A valine on a helix, flanked in sequence by a leucine and a lysine, offers a small greasy foothold in an otherwise highly charged site. It belongs to our target, the predicted RnfG subunit of NADH:ubiquinone oxidoreductase from Fusobacterium necrogenes, and our binder is a nanobody. Every structure and binding effect here is computed, and none has been tested at the bench.

The target sequence: MKKILFMMAVLSVVAISAEVKEGVGKGYKGDIKLGVEVEGDKIVDIKVLECKESANIGGKALPKLIEQALVKQSADIDNVAGASRTSKGFKEALNNALGK

The starting nanobody: QVQLQESGGGLVQAGGSLRLSCTASGRTSSILHMGWFRQAPGKEREFVATVSISSGSTDYADSVKGRFTISRDNAKNTVYLQMNSLKPEDTAVYYCAALVRLRGNPLELRRYWGQGTQVTVSS

Computed backbone of the complex, before any changes:
């Protein structure tokens, strides 16, 4: 009992609830849907849940956009050259997920 | 899995300097970026600086450009934030952050955070 209560109290103080927030933006060929895992206000992961972009453009642009967003913790990132509409859709989806 | 430990925080007078350190441990070979964020009481956490582990390329928030320098010691898995010309507005908890590529899928990136170190700049 005491051991379990202590562990639960420690987990309550240190534990940060992870939430996955979804957002959608309009890319070049269609919608881009993101799942954004957050712990409080910290973005810890960004996954593509749905993408109608081509593999040549979307498949190459999205990893670079995700990397930048995770580095900067925001949608205030550079467009990927040659993929400006995909980049815009990604930023829209990320802001939508974050409630911005 | 990556663990981050910040050090070097403290109290300093305005105009002074301070150097923060962040040492990474665990699966450090997969770290792509390391950097710093800060959060003042009642404010949102803001980006401060980042360095790419492979290229050494750096980026800074406008509010710290010319005053702060990020650097990395690859042998020690450590990044430093040299903070010069400190202002009371720089008072915050400073968090180290690492971006790690998880094995397998190239889209699997994960952000890791340290616990933070307090920097207080008195006027």
């Amino acid at each position: 009992m005491k051991k379990i209560l202590f562990m639960m109290a420690v987990l309550s103080v240190v534990a940060i609830s992870a939430e996955v927030k979804e957002g959608v933006g309009k890319g070049y060929k269609g919608d881009i849907k993101l799942g954004v895992e957050v712990e409080g206000d910290k973005i810890v992961d960004i996954k593509v849940l749905e993408c109608k972009e081509s593999a040549n453009i979307g498949g190459k642009a999205l990893p670079k956009l995700i990397e930048q967003a995770l580095v900067k913790q925001s949608a205030d990132i550079d467009n990927v050259a040659g993929a400006s509409r995909t980049s815009k859709g990604f930023k829209e989806a990320l802001n939508n997920a974050l409630g911005k | 899995q990556v663990q981050l430990q910040e050090s070097g925080g403290g109290l300093v007078q305005a105009g002074g300097s301070l150097r923060l350190s962040c040492t990474a441990s665990g699966r450090t070979s997969s770290i792509l970026h390391m950097g710093w964020f800060r959060q003042a009481p009642g404010k949102e956490r803001e980006f401060v600086a980042t360095v790419s582990i492979s290229s050494g390329s750096t980026d800074y928030a406008d509010s710290v450009k010319g005053r702060f320098t990020i650097s990395r010691d690859n042998a020690k898995n450590t990044v430093y934030l040299q903070m010069n010309s400190l202002k009371p507005e720089d008072t915050a908890v400073y968090y180290c952050a690492a971006l790690v590529r998880l094995r397998g899928n190239p889209l699997e990136l994960r952000r890791y955070w340290g616990q933070g170190t307090q920097v207080t700049v008195s006027s």

Numbering runs sequentially along each chain, not by an antibody scheme. Each step mutates the baseline, meaning the best binder so far.

We begin in the binder's CDR3, where Leu99 and Leu109 both rest against target Glu67 and Leu70. Is the nanobody predicted to bind better with L99R/L109I? No, far worse. It has no reliable pose, so we can only infer that a new charge, a shifted branch point or both spoil the fit against the helix.

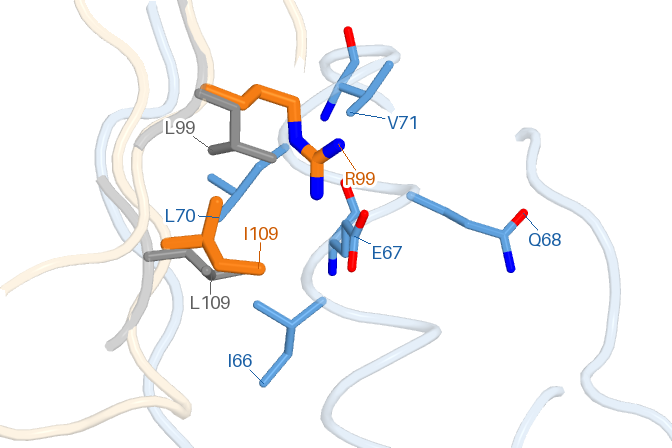
L99R/L109I is overlaid on the baseline pose near target Glu67, Leu70 and Val71, with old side chains gray, new ones orange and target residues blue. Each close-up shows one of several predicted models, with close polar atoms joined by dashes; the text follows the consensus of the predictions, so the two can differ.

In CDR1, binder His33 hydrogen-bonds to target Glu67 and lies against it and Val71. Would you class H33N/L109F, which also alters the leucine beside target Leu70, as affinity-enhancing, reducing or neutral? Reducing, by the prediction. The variant's placement is uncertain, and this step alone cannot divide the blame.

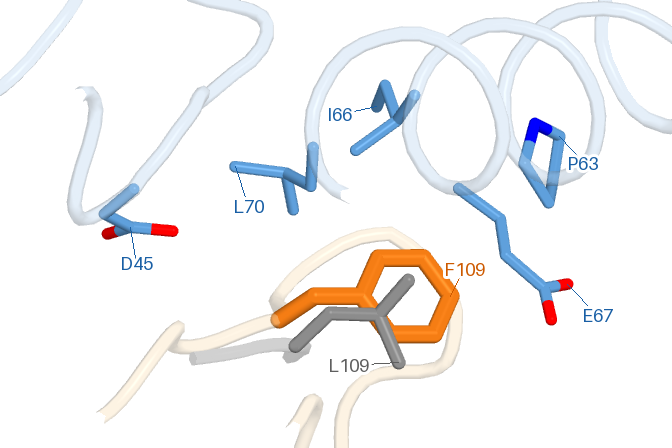
L109F is shown with target Pro63, Ile66, Glu67 and Leu70.

H33Q/R110K replaces that histidine along with binder Arg110, which forms a salt bridge with target Glu37. Should this variant bind worse than the baseline? Yes, it is predicted to be far worse, with no dependable pose. Glutamine can still hydrogen-bond and lysine is still positive, which suggests that shape or reach matters at one or both positions.

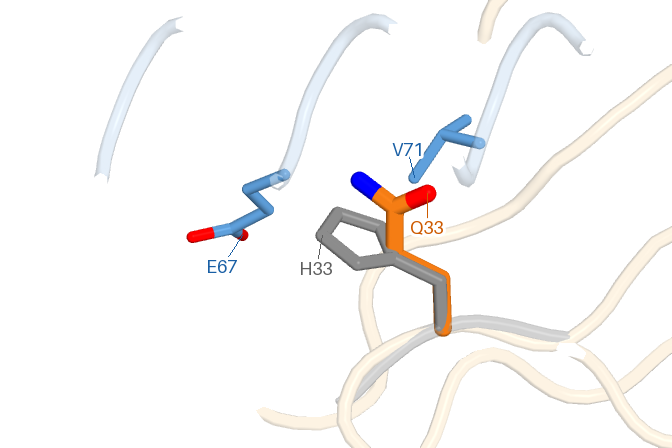
H33Q is overlaid on the baseline pose beside target Glu67 and Val71.

L99K/R110A changes a leucine that meets target Leu70 and the arginine paired with target Glu37. Is it fair to say it outperforms the baseline? No, its computed binding falls far short. No convincing complex emerges; a charge in a packed position and a lost salt bridge are both plausible causes.

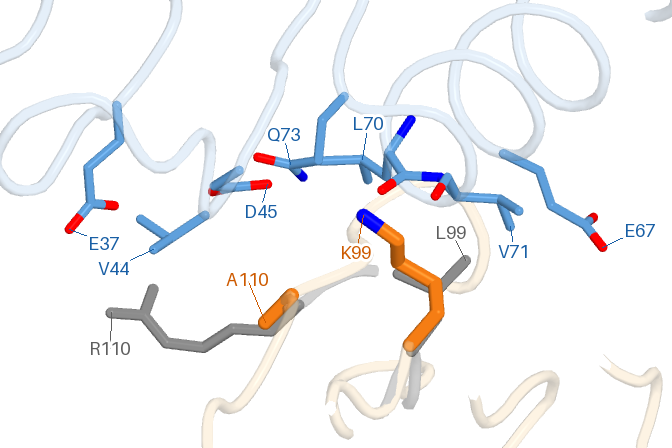
L99K/R110A is overlaid on the baseline pose near target Glu37, Val44, Glu67 and Leu70.

Now take L109F alone, at the binder leucine lying against target Glu67 and Leu70. Does predicted binding go down? Yes, it does, and the pose becomes uncertain. The aromatic ring may be too bulky here, and this mutation could account for the decline with H33N/L109F.

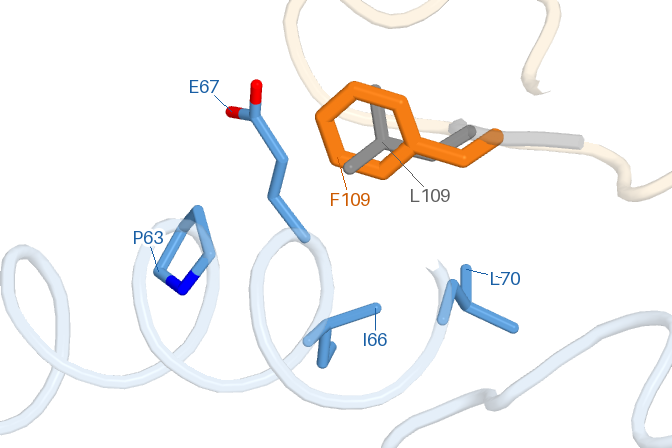
L109F appears beside target Pro63, Ile66, Glu67 and Leu70.

L99P/R110T revisits the binder's contacts with the target helix and with target Glu37. Is the modelled effect on affinity positive, negative or null? Strongly negative, with no trustworthy pose. Proline restricts the backbone and threonine cannot form a salt bridge, so either could be responsible.

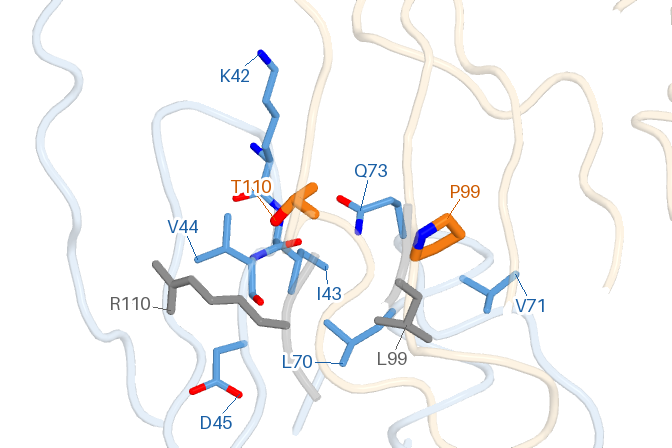
L99P/R110T is overlaid on the baseline pose near target Val44, Asp45, Leu70 and Val71.

L99V/L109P replaces both leucines facing target Glu67 and Leu70. Does the nanobody bind better this way? No, the prediction is far worse, and leaves its position unresolved. Both replacements are nonpolar, so greasiness alone seems insufficient; leucine's length or backbone freedom may be needed.

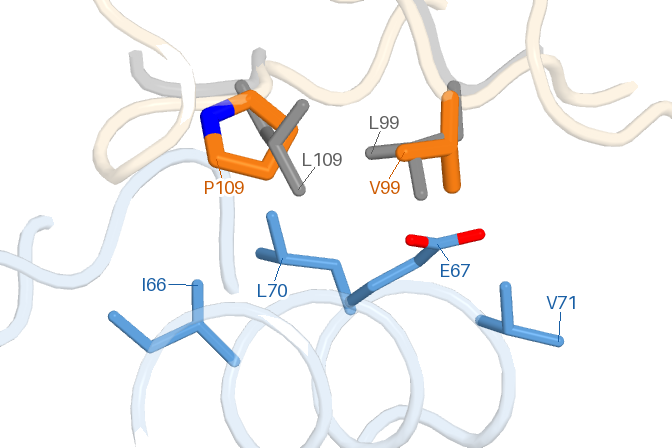
L99V/L109P is shown with target Ile66, Glu67, Leu70 and Val71.

H33L/L109Q makes the histidine bonded to target Glu67 nonpolar, and a leucine against target Leu70 polar. Does that enhance affinity, reduce it or leave it alone? It sharply reduces predicted affinity. With no credible pose, we can only suspect the missing hydrogen bond or poorer packing. The starting design is still the baseline.

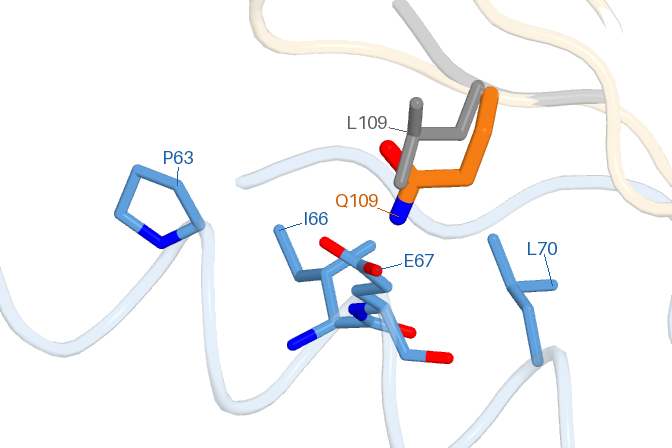
L109Q is overlaid on the baseline pose near target Ile66, Glu67 and Leu70.

Binder Arg111, in CDR3, makes a backbone-to-backbone hydrogen bond with target Val44, touches Val44 and Val71, and hydrogen-bonds to the backbone of Leu70 and Val71. Should R111Y bind worse than the baseline? No, it is predicted to bind far better, and becomes the new baseline.

Tyr111 keeps the hydrogen bonds to target Val44 and Val71, loses the one to Leu70, and nestles among Val44, Leu70, Val71 and Gln73. Binder Leu99 now reaches target Val71 too. A ring probably fills this largely nonpolar space between strand and helix better than a flexible, charged chain.

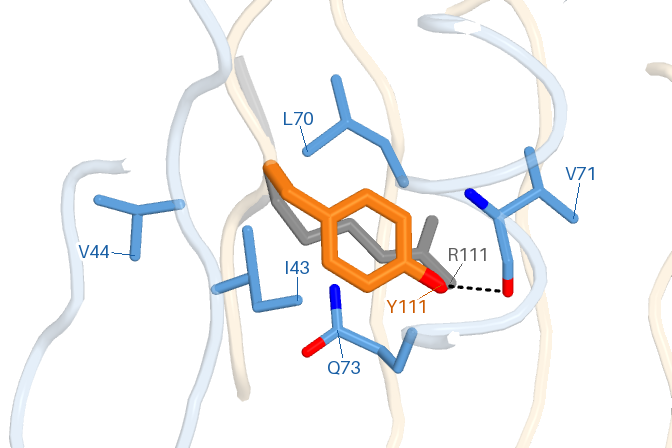
R111Y is shown among target Val44, Leu70, Val71 and Gln73.

Binder Ser52, in CDR2, has no lasting contact with the target. Would you say S52L outperforms the baseline? It does not; its predicted binding is far weaker. Leu52 finds no steady partner either, while binder Leu99 loses touch with target Val71. The effect may be indirect, and the contacts hardly explain its size.

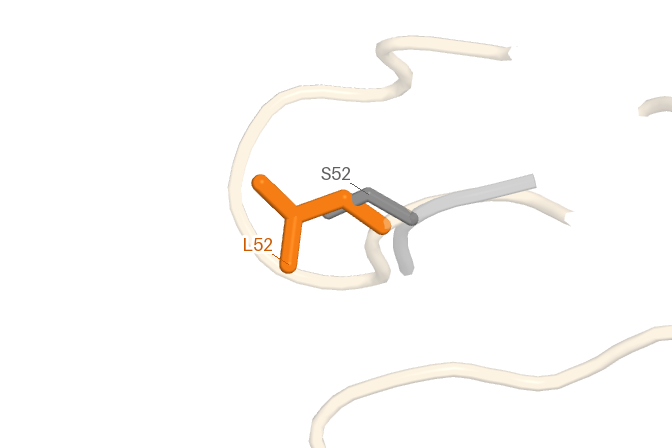
S52L is shown with no target residue near enough to draw.

Binder Thr50 in CDR2 touches target Val71, and binder Leu107 in CDR3 touches target Pro63. After T50R/L107M, does binding go down? Yes, steeply in the prediction, and no clear pose remains. A long, charged arginine may crowd the valine, though the methionine could also contribute.

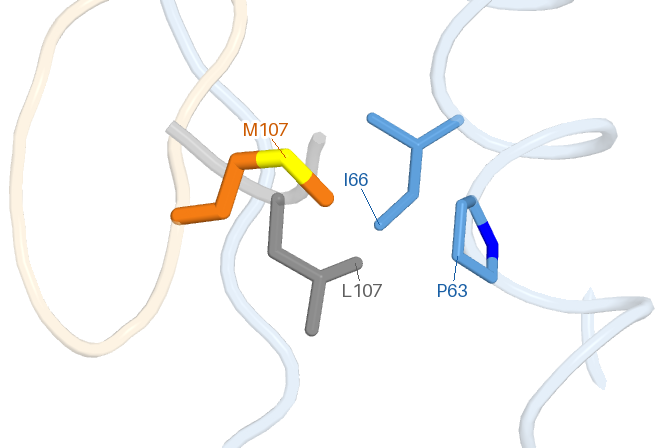
L107M is overlaid on the baseline pose beside target Pro63 and Ile66.

Binder Glu108 only grazes target Lys47, while binder Tyr111 sits between strand and helix, bonded to the backbone of target Val71. Is the effect of E108D/Y111F positive, negative or null? Positive for predicted affinity, so both mutations enter the baseline.

Asp108 forms a salt bridge with target Lys47, perhaps because the shorter chain positions its charge better. Phe111 gives up the hydrogen bond to target Val71 but retains the ring's packing and the backbone bond to Val44. The hydroxyl looks dispensable, although we cannot credit either mutation alone.

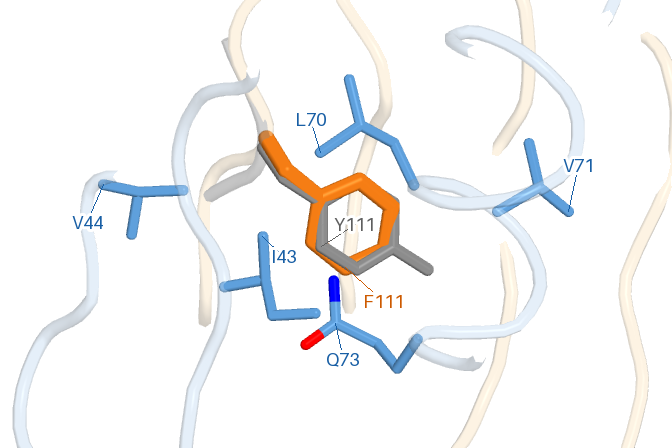
Y111F is shown among target Val44, Leu70, Val71 and Gln73.

Binder Asp59, in CDR2, forms a salt bridge with target Lys72. Does the nanobody bind better with D59N? No, it is expected to bind worse. Asn59 holds no stable contact, and the binder's framework Phe47 also loses its contact with that lysine. Since asparagine is nearly the same size, the charge is probably what holds the lysine in place.

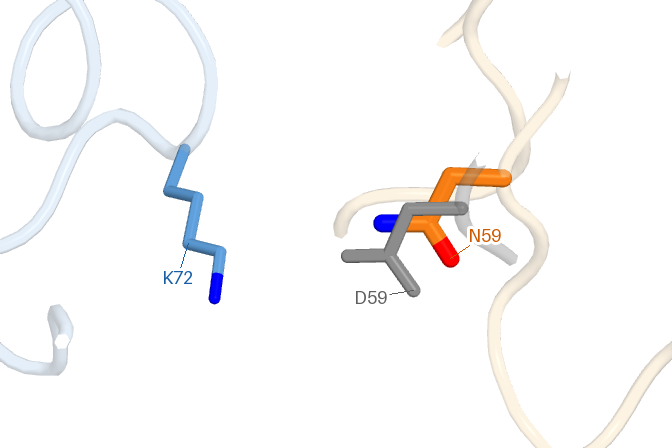
D59N is shown beside target Lys72.

T50M/R110G changes the threonine on target Val71 and the arginine that pairs with target Glu37 and now also leans on Val44. Is this enhancing, reducing or neutral? Strongly reducing for computed affinity, with no settled pose. Glycine removes the salt bridge and may loosen the loop, while methionine may be too large for its place.

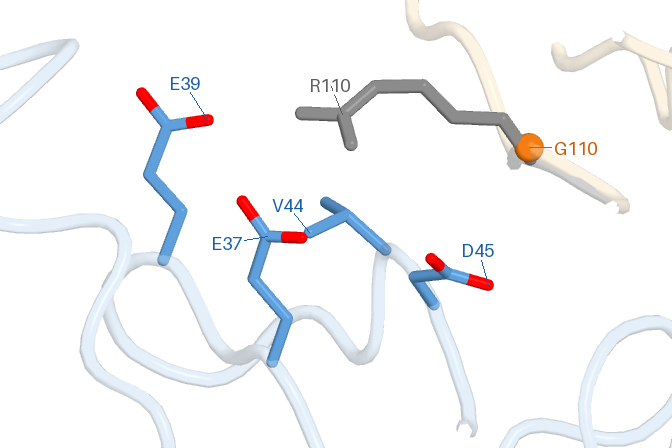
R110G is shown with target Glu37, Glu39, Val44 and Asp45.

Neither binder Ser52 nor Gly104, in CDR3, touches the target consistently. Should S52L/G104D bind worse than the baseline? No, it is predicted to bind better, and we carry both mutations forward.

Neither new side chain makes steady contact, but binder Pro106 now meets target Pro63, while binder Leu109 leaves target Leu70. CDR3 may have shifted, though the contacts do not settle why binding should improve. S52L alone did badly on an earlier baseline, so its effect may depend on G104D or on the intervening mutations.

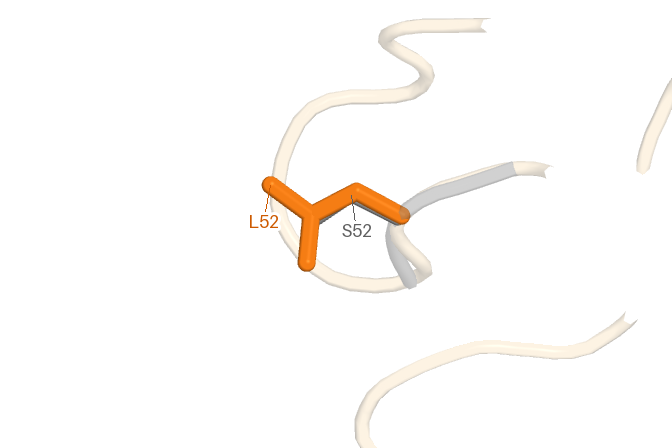
S52L appears with no target residue within drawing range.

Binder Leu107 now lies against target Leu62 and Pro63, and binder Arg110 still engages target Glu37 and Val44. Can we say L107V/R110V outperforms the baseline? No, its modelled binding is far poorer, and its placement is unreliable. Valine shortens both side chains and removes the arginine's charge, plausibly weakening the hold on helix or strand.

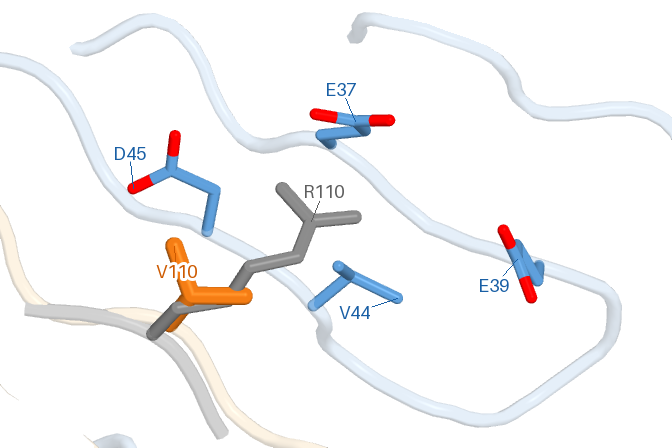
R110V is shown with target Glu37, Glu39, Val44 and Asp45.

Binder Leu99 touches target Glu67, Leu70 and Val71, while binder Leu109 touches only Glu67. Does binding fall after L99S/L109M? Yes, it is predicted to fall a long way, with no well-defined complex. Small, polar serine probably leaves the nonpolar patch poorly covered, though methionine's share is unknown.

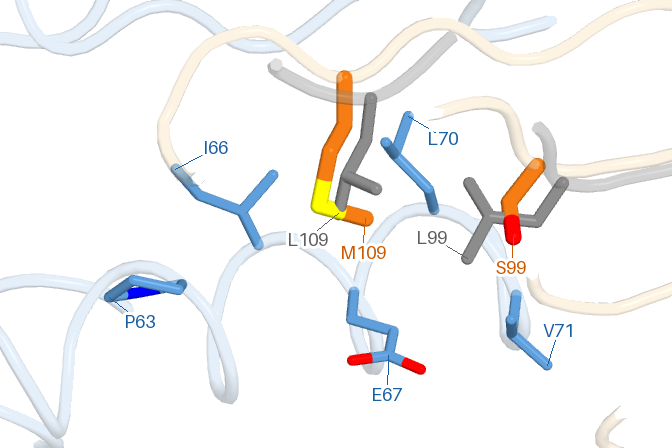
L99S/L109M is shown with target Glu67, Leu70 and Val71.

P106K/F111L replaces the proline on target Pro63 and the ring among target Val44, Leu70, Val71 and Gln73. Is the effect on affinity positive, negative or null? Strongly negative, by the prediction.

Lys106 still touches target Pro63 and Leu111 keeps its backbone bond, but both Leu111 and binder Leu99 lose target Val71. A new hydrogen bond from binder Arg45 to target Gln73 and a salt bridge from binder Arg110 to target Glu39 do not compensate. Leucine may underfill the ring's space, or losing proline may slacken the loop.

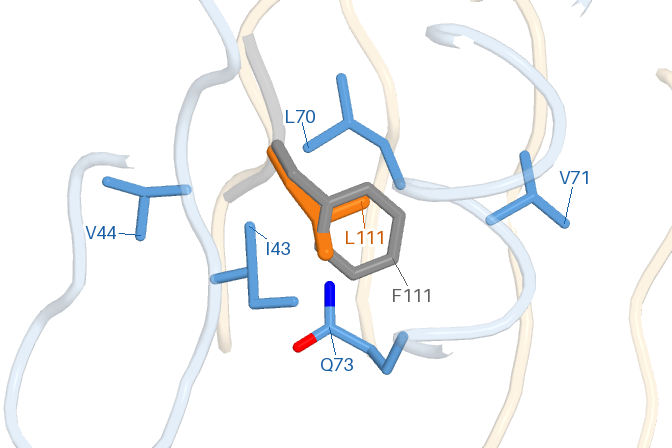
F111L is shown among target Val44, Leu70, Val71 and Gln73.

The best design overall therefore carries S52L/G104D/E108D/R111F. It is predicted to bind far better than the start, with a confidently modelled interface.

Its sequence: QVQLQESGGGLVQAGGSLRLSCTASGRTSSILHMGWFRQAPGKEREFVATVLISSGSTDYADSVKGRFTISRDNAKNTVYLQMNSLKPEDTAVYYCAALVRLRDNPLDLRFYWGQGTQVTVSS

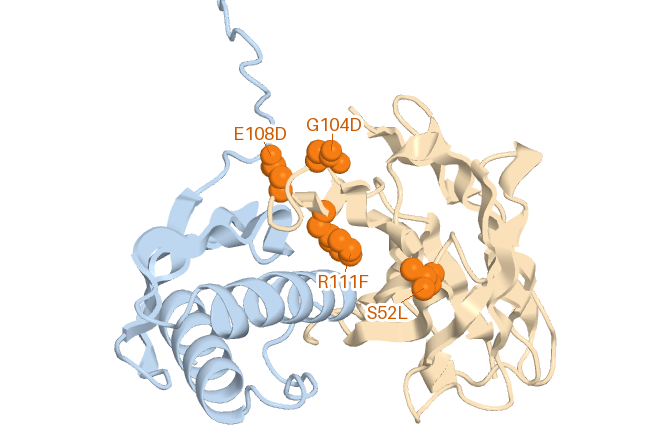
The whole final complex shows the target in pale blue and the binder in pale orange, with side chains that differ from the start as orange spheres.

So what does this target want? The predictions favor an aromatic ring at binder position 111, packed among target Val44, Leu70, Val71 and Gln73, with its backbone bonded to Val44. Along the target helix, they favor keeping binder Leu99, Leu107 and Leu109, together with His33, Thr50 and Pro106, although of these only Leu109 was changed alone. The binder's framework Phe37, Arg45, Phe47, Tyr95 and Trp113 also line the interface, but were never varied.

Around this core, the predictions favor matched charges: binder Asp59 with target Lys72 and, on the evidence of paired mutations, binder Asp108 with target Lys47 and binder Arg110 with target Glu37. Binder Leu52 and Asp104 are supported only as a pair. The predictions disfavor phenylalanine at binder position 109 and loss of the charge at 59. Less certainly, they warn against charged or shortened side chains at 99, long ones at 50, leucine at 111, and every replacement tried for Arg110, even lysine.